# Mutational analysis of a nanobody against a glutathione S-transferase family protein

The target is a glutathione S-transferase family protein from Enterobacteriaceae.

Target sequence: MITLWGRNNSTNVKKVLWTLEELELPYQQIQAGGKFGVNHDADYLAMNPNGLVPLLKDDETNLLLWESNAIVRYLAAQYGQKPAMG

Starting nanobody, numbered sequentially: QVQLQESGGGLEQPGGSLRLSCATSGVISDVQVSGWYRQAPGKQRELVATFVKGRGILYADFVEGRFTISRDNAKNTVYLQMNGLRPEDTAVYYCHALERLPVPGIMIQYWGQGTQVTVSS

Computed backbone of the complex, before any changes:
């Protein structure tokens, strides 16, 4: 399962959402940052000490990723390299 | 190979105490987070208490001062002292660590196998 924390009106979160949709990956999103809060809660900071959005958790790899460009590169490398999709 | 191993769980009465231990075998080179989660049957896993690099110790609100996290770096061991136990504290308690990898923006999680804590009236 892929979980993404972030608010829809963040440019950085939009990059990740678009990448997830383009790769046709199943995911759940938790609204976080700005008015939604969450990103300064203890349980969020235990996954992402910098307290920023986006945050991506991939249960298949046990990885957490804190930066939108790192997340996009990760998703492309991990899920974009199939023989049929090249 | 990094492994986390919990111990110290068991059966207690309300108001009782338990001390959990989490020993780490292997080497974690850049520890960002080290602490405890719990999961009750049919519920999501939730944070209990943790060390967070650059922020100190964080406790979940439900702890209400009853639990204390500590560590012995010479033994690579993290502890959870649980006092004033309540039936709602019944859960499997998991040790957790978060390592920052050399690749920017990537962290890896480590989980123990869990130790059962049961509080009955």
């Amino acid at each position: 399962m892929i979980t993404l924390w972030g608010r829809n009106n963040s440019t950085n979160v939009k990059k990740v959402l678009w990448t997830l949709e383009e790769l046709e990956l199943p995911y759940q999103q938790i609204q976080a940052g700005g008015k939604f809060g969450v990103n300064h809660d203890a349980d969020y900071l235990a996954m992402n000490p910098n307290g920023l959005v986006p945050l991506l958790k991939d249960d298949e790899t046990n990885l957490l990723l804190w930066e939108s460009n790192a997340i996009v590169r990760y998703l492309a490398a991990q899920y974009g390299q199939k023989p049929a999709m090249g | 190979q990094v492994q986390l191993q919990e111990s110290g769980g068991g059966l207690e009465q309300p108001g009782g105490s338990l001390r959990l231990s989490c020993a780490t075998s292997g080497v974690i080179s850049d520890v960002q987070v080290s602490g405890w989660y719990r999961q009750a049957p049919g519920k999501q896993r939730e944070l209990v208490a943790t060390f967070v690099k650059g922020r100190g110790i964080l406790y979940a609100d439900f702890v209400e001062g009853r639990f204390t996290i500590s560590r012995d770096n010479a033994k690579n061991t993290v502890y959870l002292q649980m006092n004033g136990l309540r039936p709602e504290d019944t859960a499997v308690y998991y040790c957790h660590a978060l390592e920052r990898l050399p690749v920017p923006g990537i962290m890896i999680q480590y989980w123990g196998q869990g130790t059962q804590v049961t509080v009955s009236s």

All structures and effects on binding described here are computed predictions, not laboratory measurements.

Design 1. The affinity of the T50D/Y59Q/G105N nanobody is estimated to be close to that of the start, which is retained. In CDR3, N105 keeps glycine's backbone hydrogen bond to target W66 and adds packing and another hydrogen bond there. Losses elsewhere may offset this, as binder L47 leaves target A42 and A46.

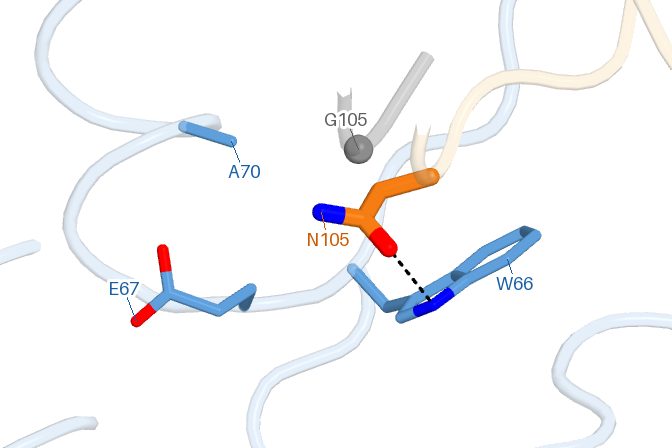
G105N with target W66, E67 and A70, showing the old side chain in gray, the new in orange and the target in blue. These views use one predicted model apiece and draw its polar contacts as dashes; the text follows the consensus of the predictions, so the two can differ.

Design 2. Predicted binding after Y59W, G105L and Q109K: greatly reduced. Binder G105 and Q109 originally form backbone hydrogen bonds with target W66 and N62. The mutations may disturb this pairing, but the variant cannot be placed reliably, so the cause is unresolved.

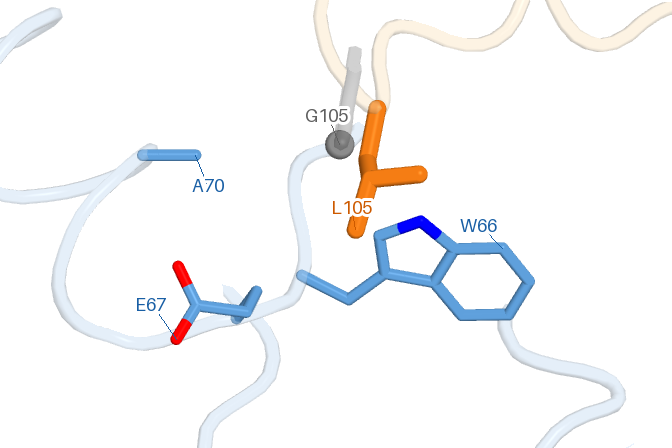
G105L with target W66, E67 and A70.

Design 3. The L58D/Y59H/I106S variant is predicted to bind worse than the start. Beforehand, binder L58 rests against target A42 and L45, and binder I106 against target L63 and L65. Polar replacements plausibly suit these nonpolar patches poorly, although no dependable complex is available to check.

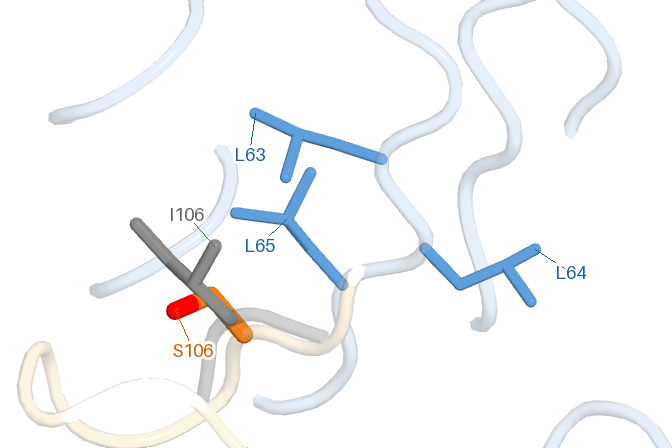
I106S with target L63, L64 and L65.

Design 4. The V33H/R55G/I108V variant's affinity is estimated to be lower than that of the start. The original side chains touch target A46, L45 and L63, respectively, and binder R55 also hydrogen-bonds to the backbone of target P49. Removing the arginine may matter, but the new binding geometry is uncertain.

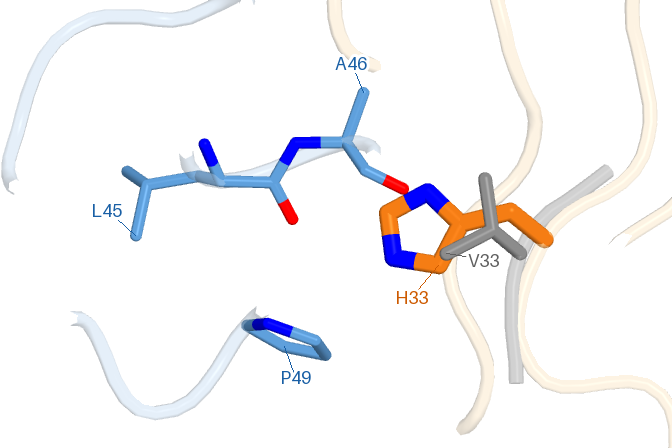
V33H with target L45, A46 and P49.

Design 5. Predicted binding after I106M: improved, making this the best design so far. Methionine preserves the CDR3 contacts with target L63 and L65 and also reaches target Y74 on a helix. Its longer, flexible side chain probably fills this hydrophobic site more completely than branched isoleucine.

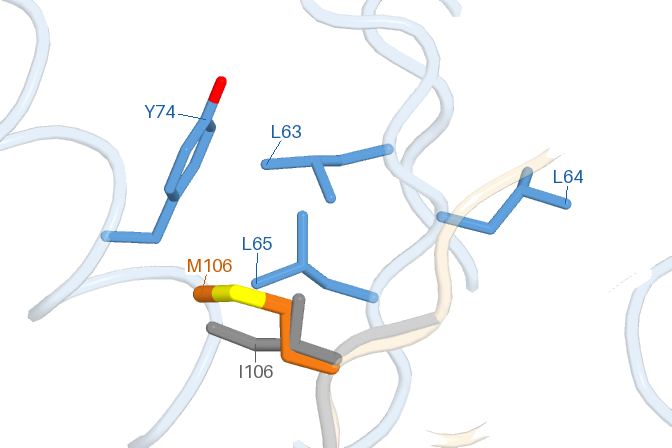
I106M with target L63, L64, L65 and Y74.

Design 6. The K53G/R100P/M106Q variant is modelled to bind far worse than design 5. Glutamine puts an amide where methionine meets target L63, L65 and Y74, while proline could distort CDR3 even though binder R100 has no stable contact. Without a reliable complex, both explanations are conjecture.

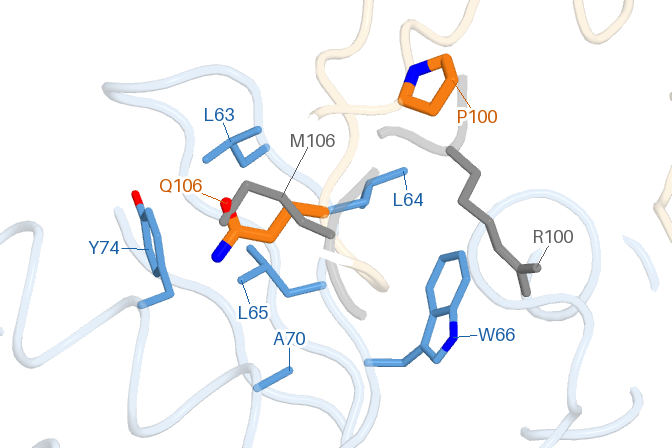
M106Q and R100P with target L63 to W66, A70 and Y74.

Design 7. The R100Y/M107W/I108R variant's affinity is estimated to be far below that of design 5. Binder W107 keeps the backbone hydrogen bond to target L64, but its side chain lies against target P49 and W66 instead of L64 and W66. Binder R108 still touches target L63, and binder Y100 makes no lasting contact. The bulky indole may fit poorly, though its effect is not isolated.

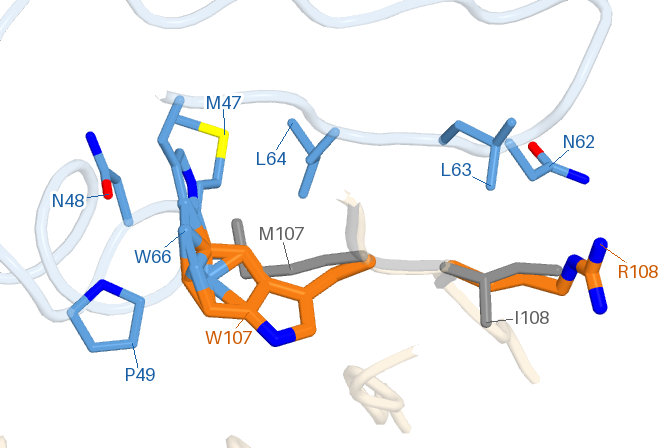
M107W and I108R with target residues including P49, L63, L64 and W66.

Design 8. Predicted binding after S29L, V33A and M106I: essentially unchanged, so design 5 is retained. Restoring isoleucine gives up target Y74, and binder A33 only grazes target A46. New packing between binder R55 and target P49 may compensate, while binder position 29 remains outside the interface.

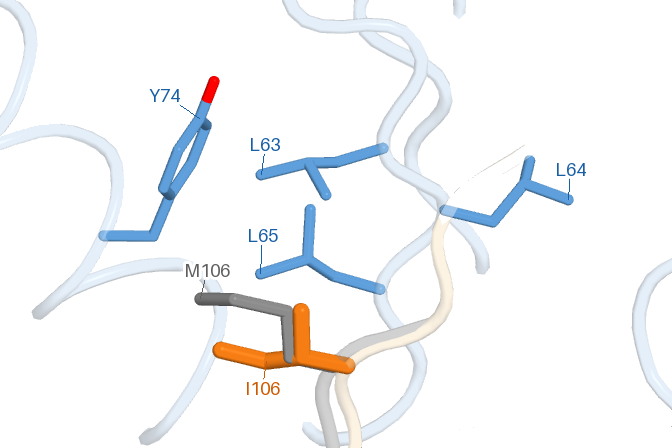
M106I with target L63, L64, L65 and Y74.

Design 9. The Q32E/G54I/I108R variant is predicted to bind better than design 5 and becomes the best design so far. E32 in CDR1 and I54 in CDR2 both settle against target P49, where their predecessors make little or no contact. Binder R108 maintains packing with target L63, although binder V33 loosens from target A46. Covering the nonpolar proline ring is a plausible source of the gain, but no single mutation can be credited.

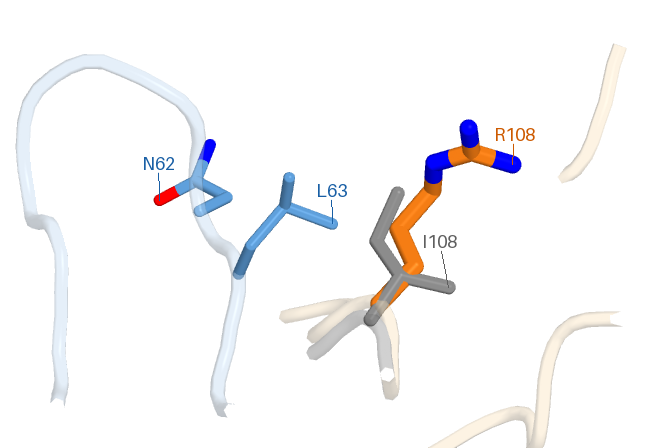
I108R with target N62 and L63.

Design 10. The D30E variant's affinity is estimated to be close to that of design 9, which is retained. Neither acidic side chain engages the target steadily from this CDR1 position, consistent with a neutral exchange.

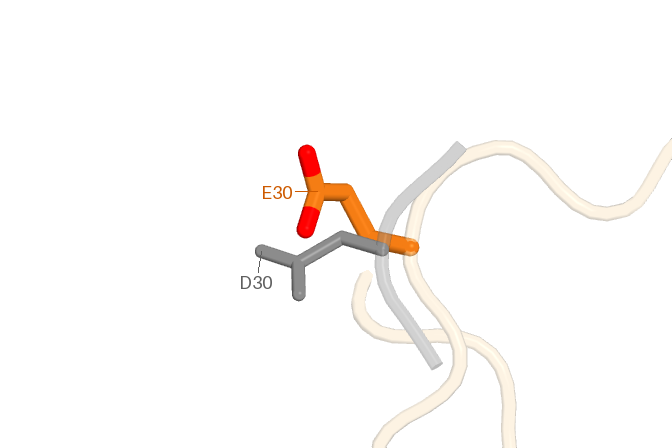
D30E, with no target residue near enough to be drawn.

Design 11. Predicted binding after E32Q, I54G and L58N: reduced. The two reversions undo their packing around target P49. Asparagine at binder position 58 also loses leucine's contact with target L45 and only brushes target A42. Reduced nonpolar coverage of both loop and helix probably contributes.

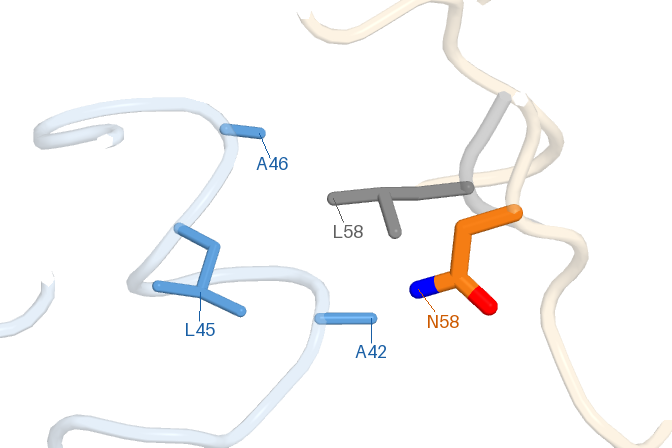
L58N with target A42, L45 and A46.

Design 12. The R55Q/Y59F/R108G variant is modelled to bind far worse than design 9. Binder Q55 reproduces arginine's contacts with target L45 and P49, and binder F59 stays peripheral. The clearest change is that binder G108 no longer packs against target L63. Glycine may also loosen CDR3, although the other mutations could share responsibility.

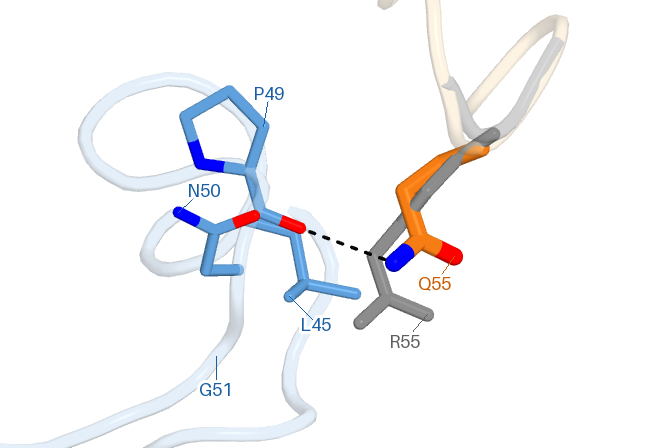
R55Q with target L45, P49, N50 and G51.

Design 13. The V52H/L98N/Q109E variant's affinity is estimated to be similar to that of design 9, which is retained. Binder E109 adds a salt bridge to target K57 while keeping its backbone pairing. Binder N98 trades packing against target M47 and L64 for a hydrogen bond to the backbone of target A46, and binder positions 52 and 54 release target P49. Polar gains may balance nonpolar losses.

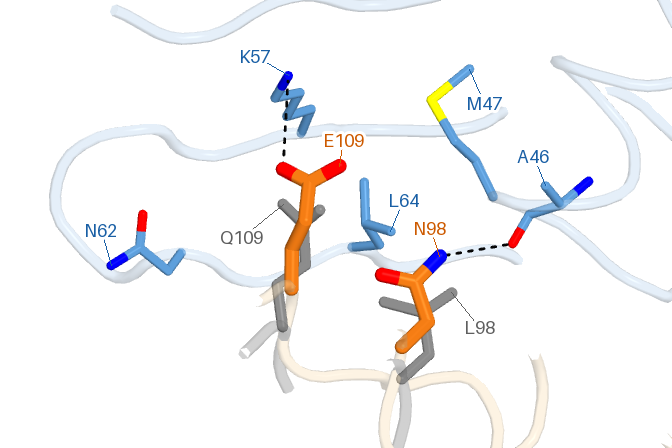
Q109E and L98N with target A46, M47, K57, N62 and L64.

Design 14. Predicted binding after I54L, L98V and R108H: reduced. Binder L54 loses target P49, and the shorter V98 reaches target L64 but not M47. Binder H108 adds packing with target N62, apparently without compensating. Side-chain shape may therefore matter even when hydrophobic character is conserved.

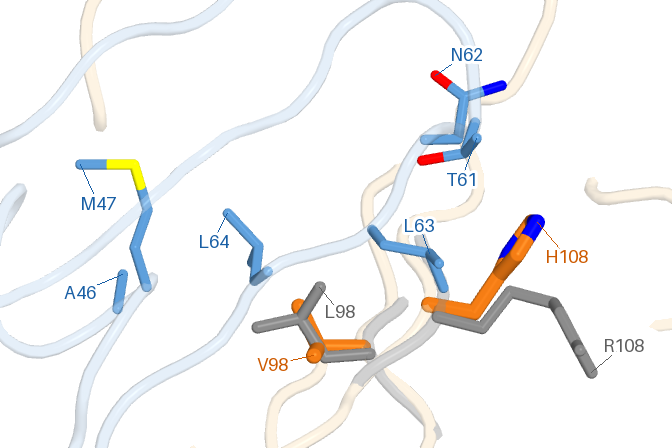
L98V and R108H with target A46, M47 and T61 to L64.

Design 15. The L98Y/P104L/R108L variant is predicted to bind far worse than design 9. Binder Y98 gains hydrogen bonds to the backbone of target A46 and M47, binder L108 meets target N62 and L63, and binder L104 remains marginal. Packing is lost at target M47 and between binder I54 and target P49, but the contacts do not readily explain so large a decline.

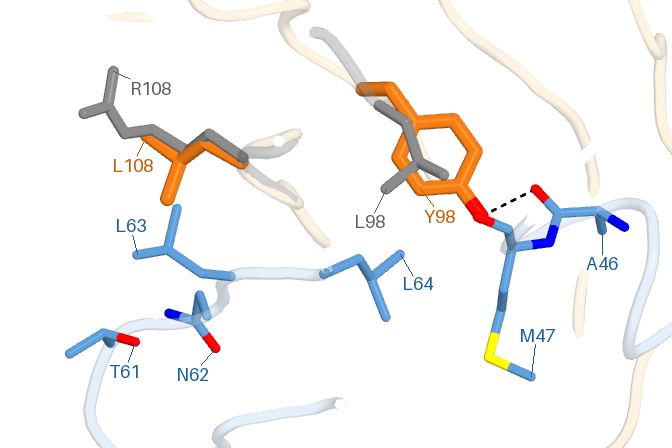
L98Y and R108L with target A46, M47 and T61 to L64.

Design 16. The V52N variant's affinity is estimated to be lower than that of design 9. Asparagine still touches target P49 and adds a hydrogen bond to the backbone of target L45, while binder L58 and Q109 lose packing with target A42 and N62, respectively. The new bond may not repay these losses and the cost of stripping water from an amide.

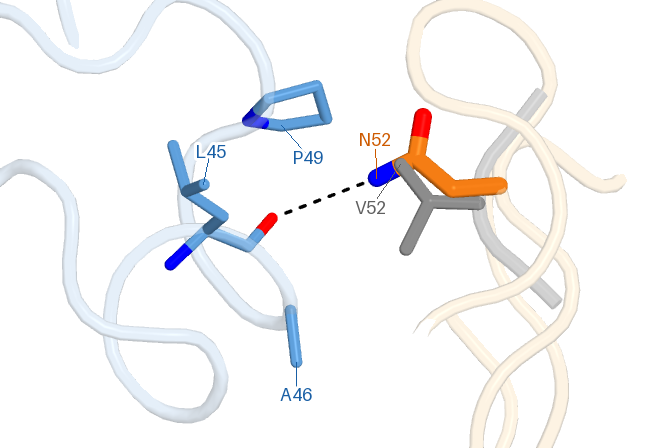
V52N with target L45, A46 and P49.

Design 17. Predicted binding after R55K, L58E and R108E: reduced. Binder K55 keeps the hydrogen bond to target P49 but leaves target L45, and binder E58 disengages. Binder E108 exchanges packing with target L63 for a hydrogen bond to target N62. All three sites lose nonpolar contact, a likely reason for the decline.

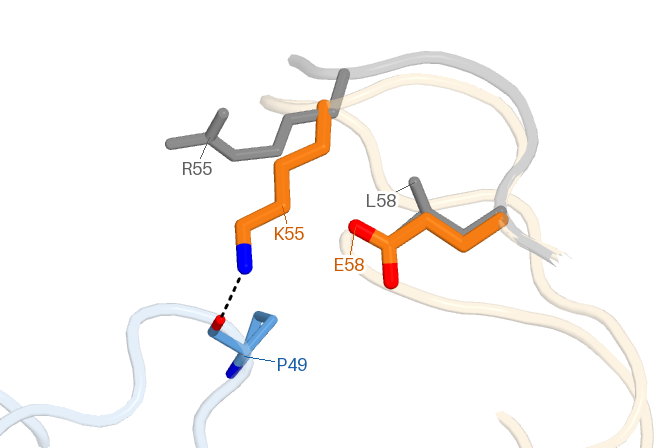
R55K and L58E with target P49, with the old binder superimposed on the new pose.

Design 18. The V33A/V52A/R108Q variant is modelled to bind better than design 9 and is carried forward. Binder Q108 retains packing with target L63 and adds hydrogen bonds to the backbone of target T61 and N62. Binder A52 withdraws from target P49, against which binder R55 now packs, and binder A33 stays marginal. Adding hydrogen bonds while preserving packing may explain the gain, though the mutations are not tested separately.

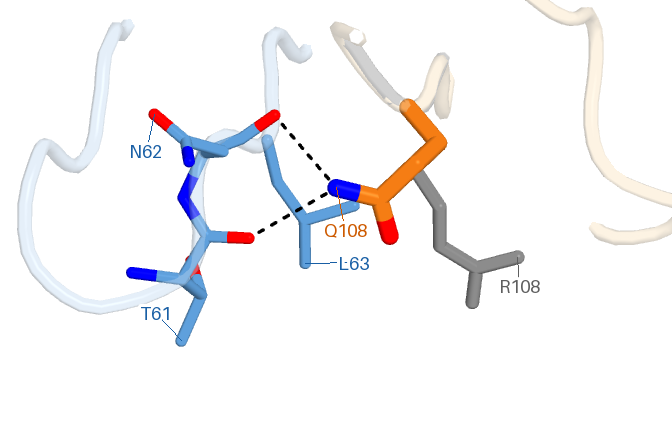
R108Q with target T61, N62 and L63.

Design 18 is the best overall, carrying Q32E, V33A, V52A, G54I, I106M and I108Q. It is predicted to bind far better than the start, with a confidently modelled interface.

Final sequence: QVQLQESGGGLEQPGGSLRLSCATSGVISDVEASGWYRQAPGKQRELVATFAKIRGILYADFVEGRFTISRDNAKNTVYLQMNGLRPEDTAVYYCHALERLPVPGMMQQYWGQGTQVTVSS

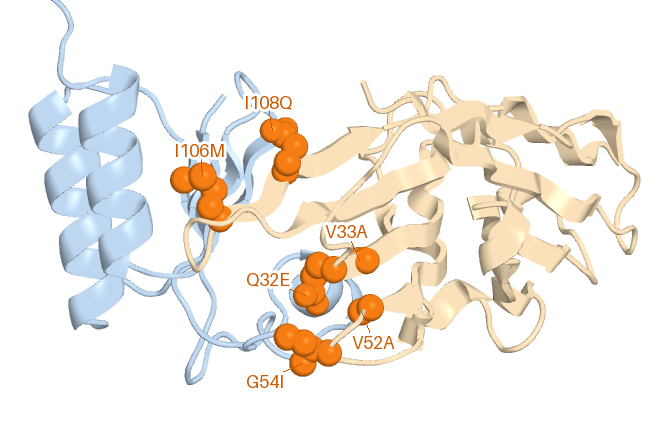
The final complex, with the target in pale blue, the binder in pale orange and side chains that differ from the start as orange spheres.

The predictions favor a CDR3 whose backbone at positions 105, 107 and 109 pairs with target W66, L64 and N62. Methionine at binder position 106, reaching target L63, L65 and Y74, is the only individually isolated improvement. Combined mutations suggest keeping methionine at 107 and, at 108, a side chain such as glutamine that both packs against target L63 and hydrogen-bonds nearby. Binder L98 adds contact with target L64.

On the target's helix and loop from A42 to P49, the predictions favor largely nonpolar coverage: binder L47 and L58 on the helix, and binder E32, I54 and R55 around the proline. They disfavor asparagine at binder position 52 and, with less certain attribution, polar residues at 58 or 106, tryptophan at 107 and glycine at 108. Extra hydrogen bonds appear most useful where the same side chain also keeps its packing and its neighbors stay engaged.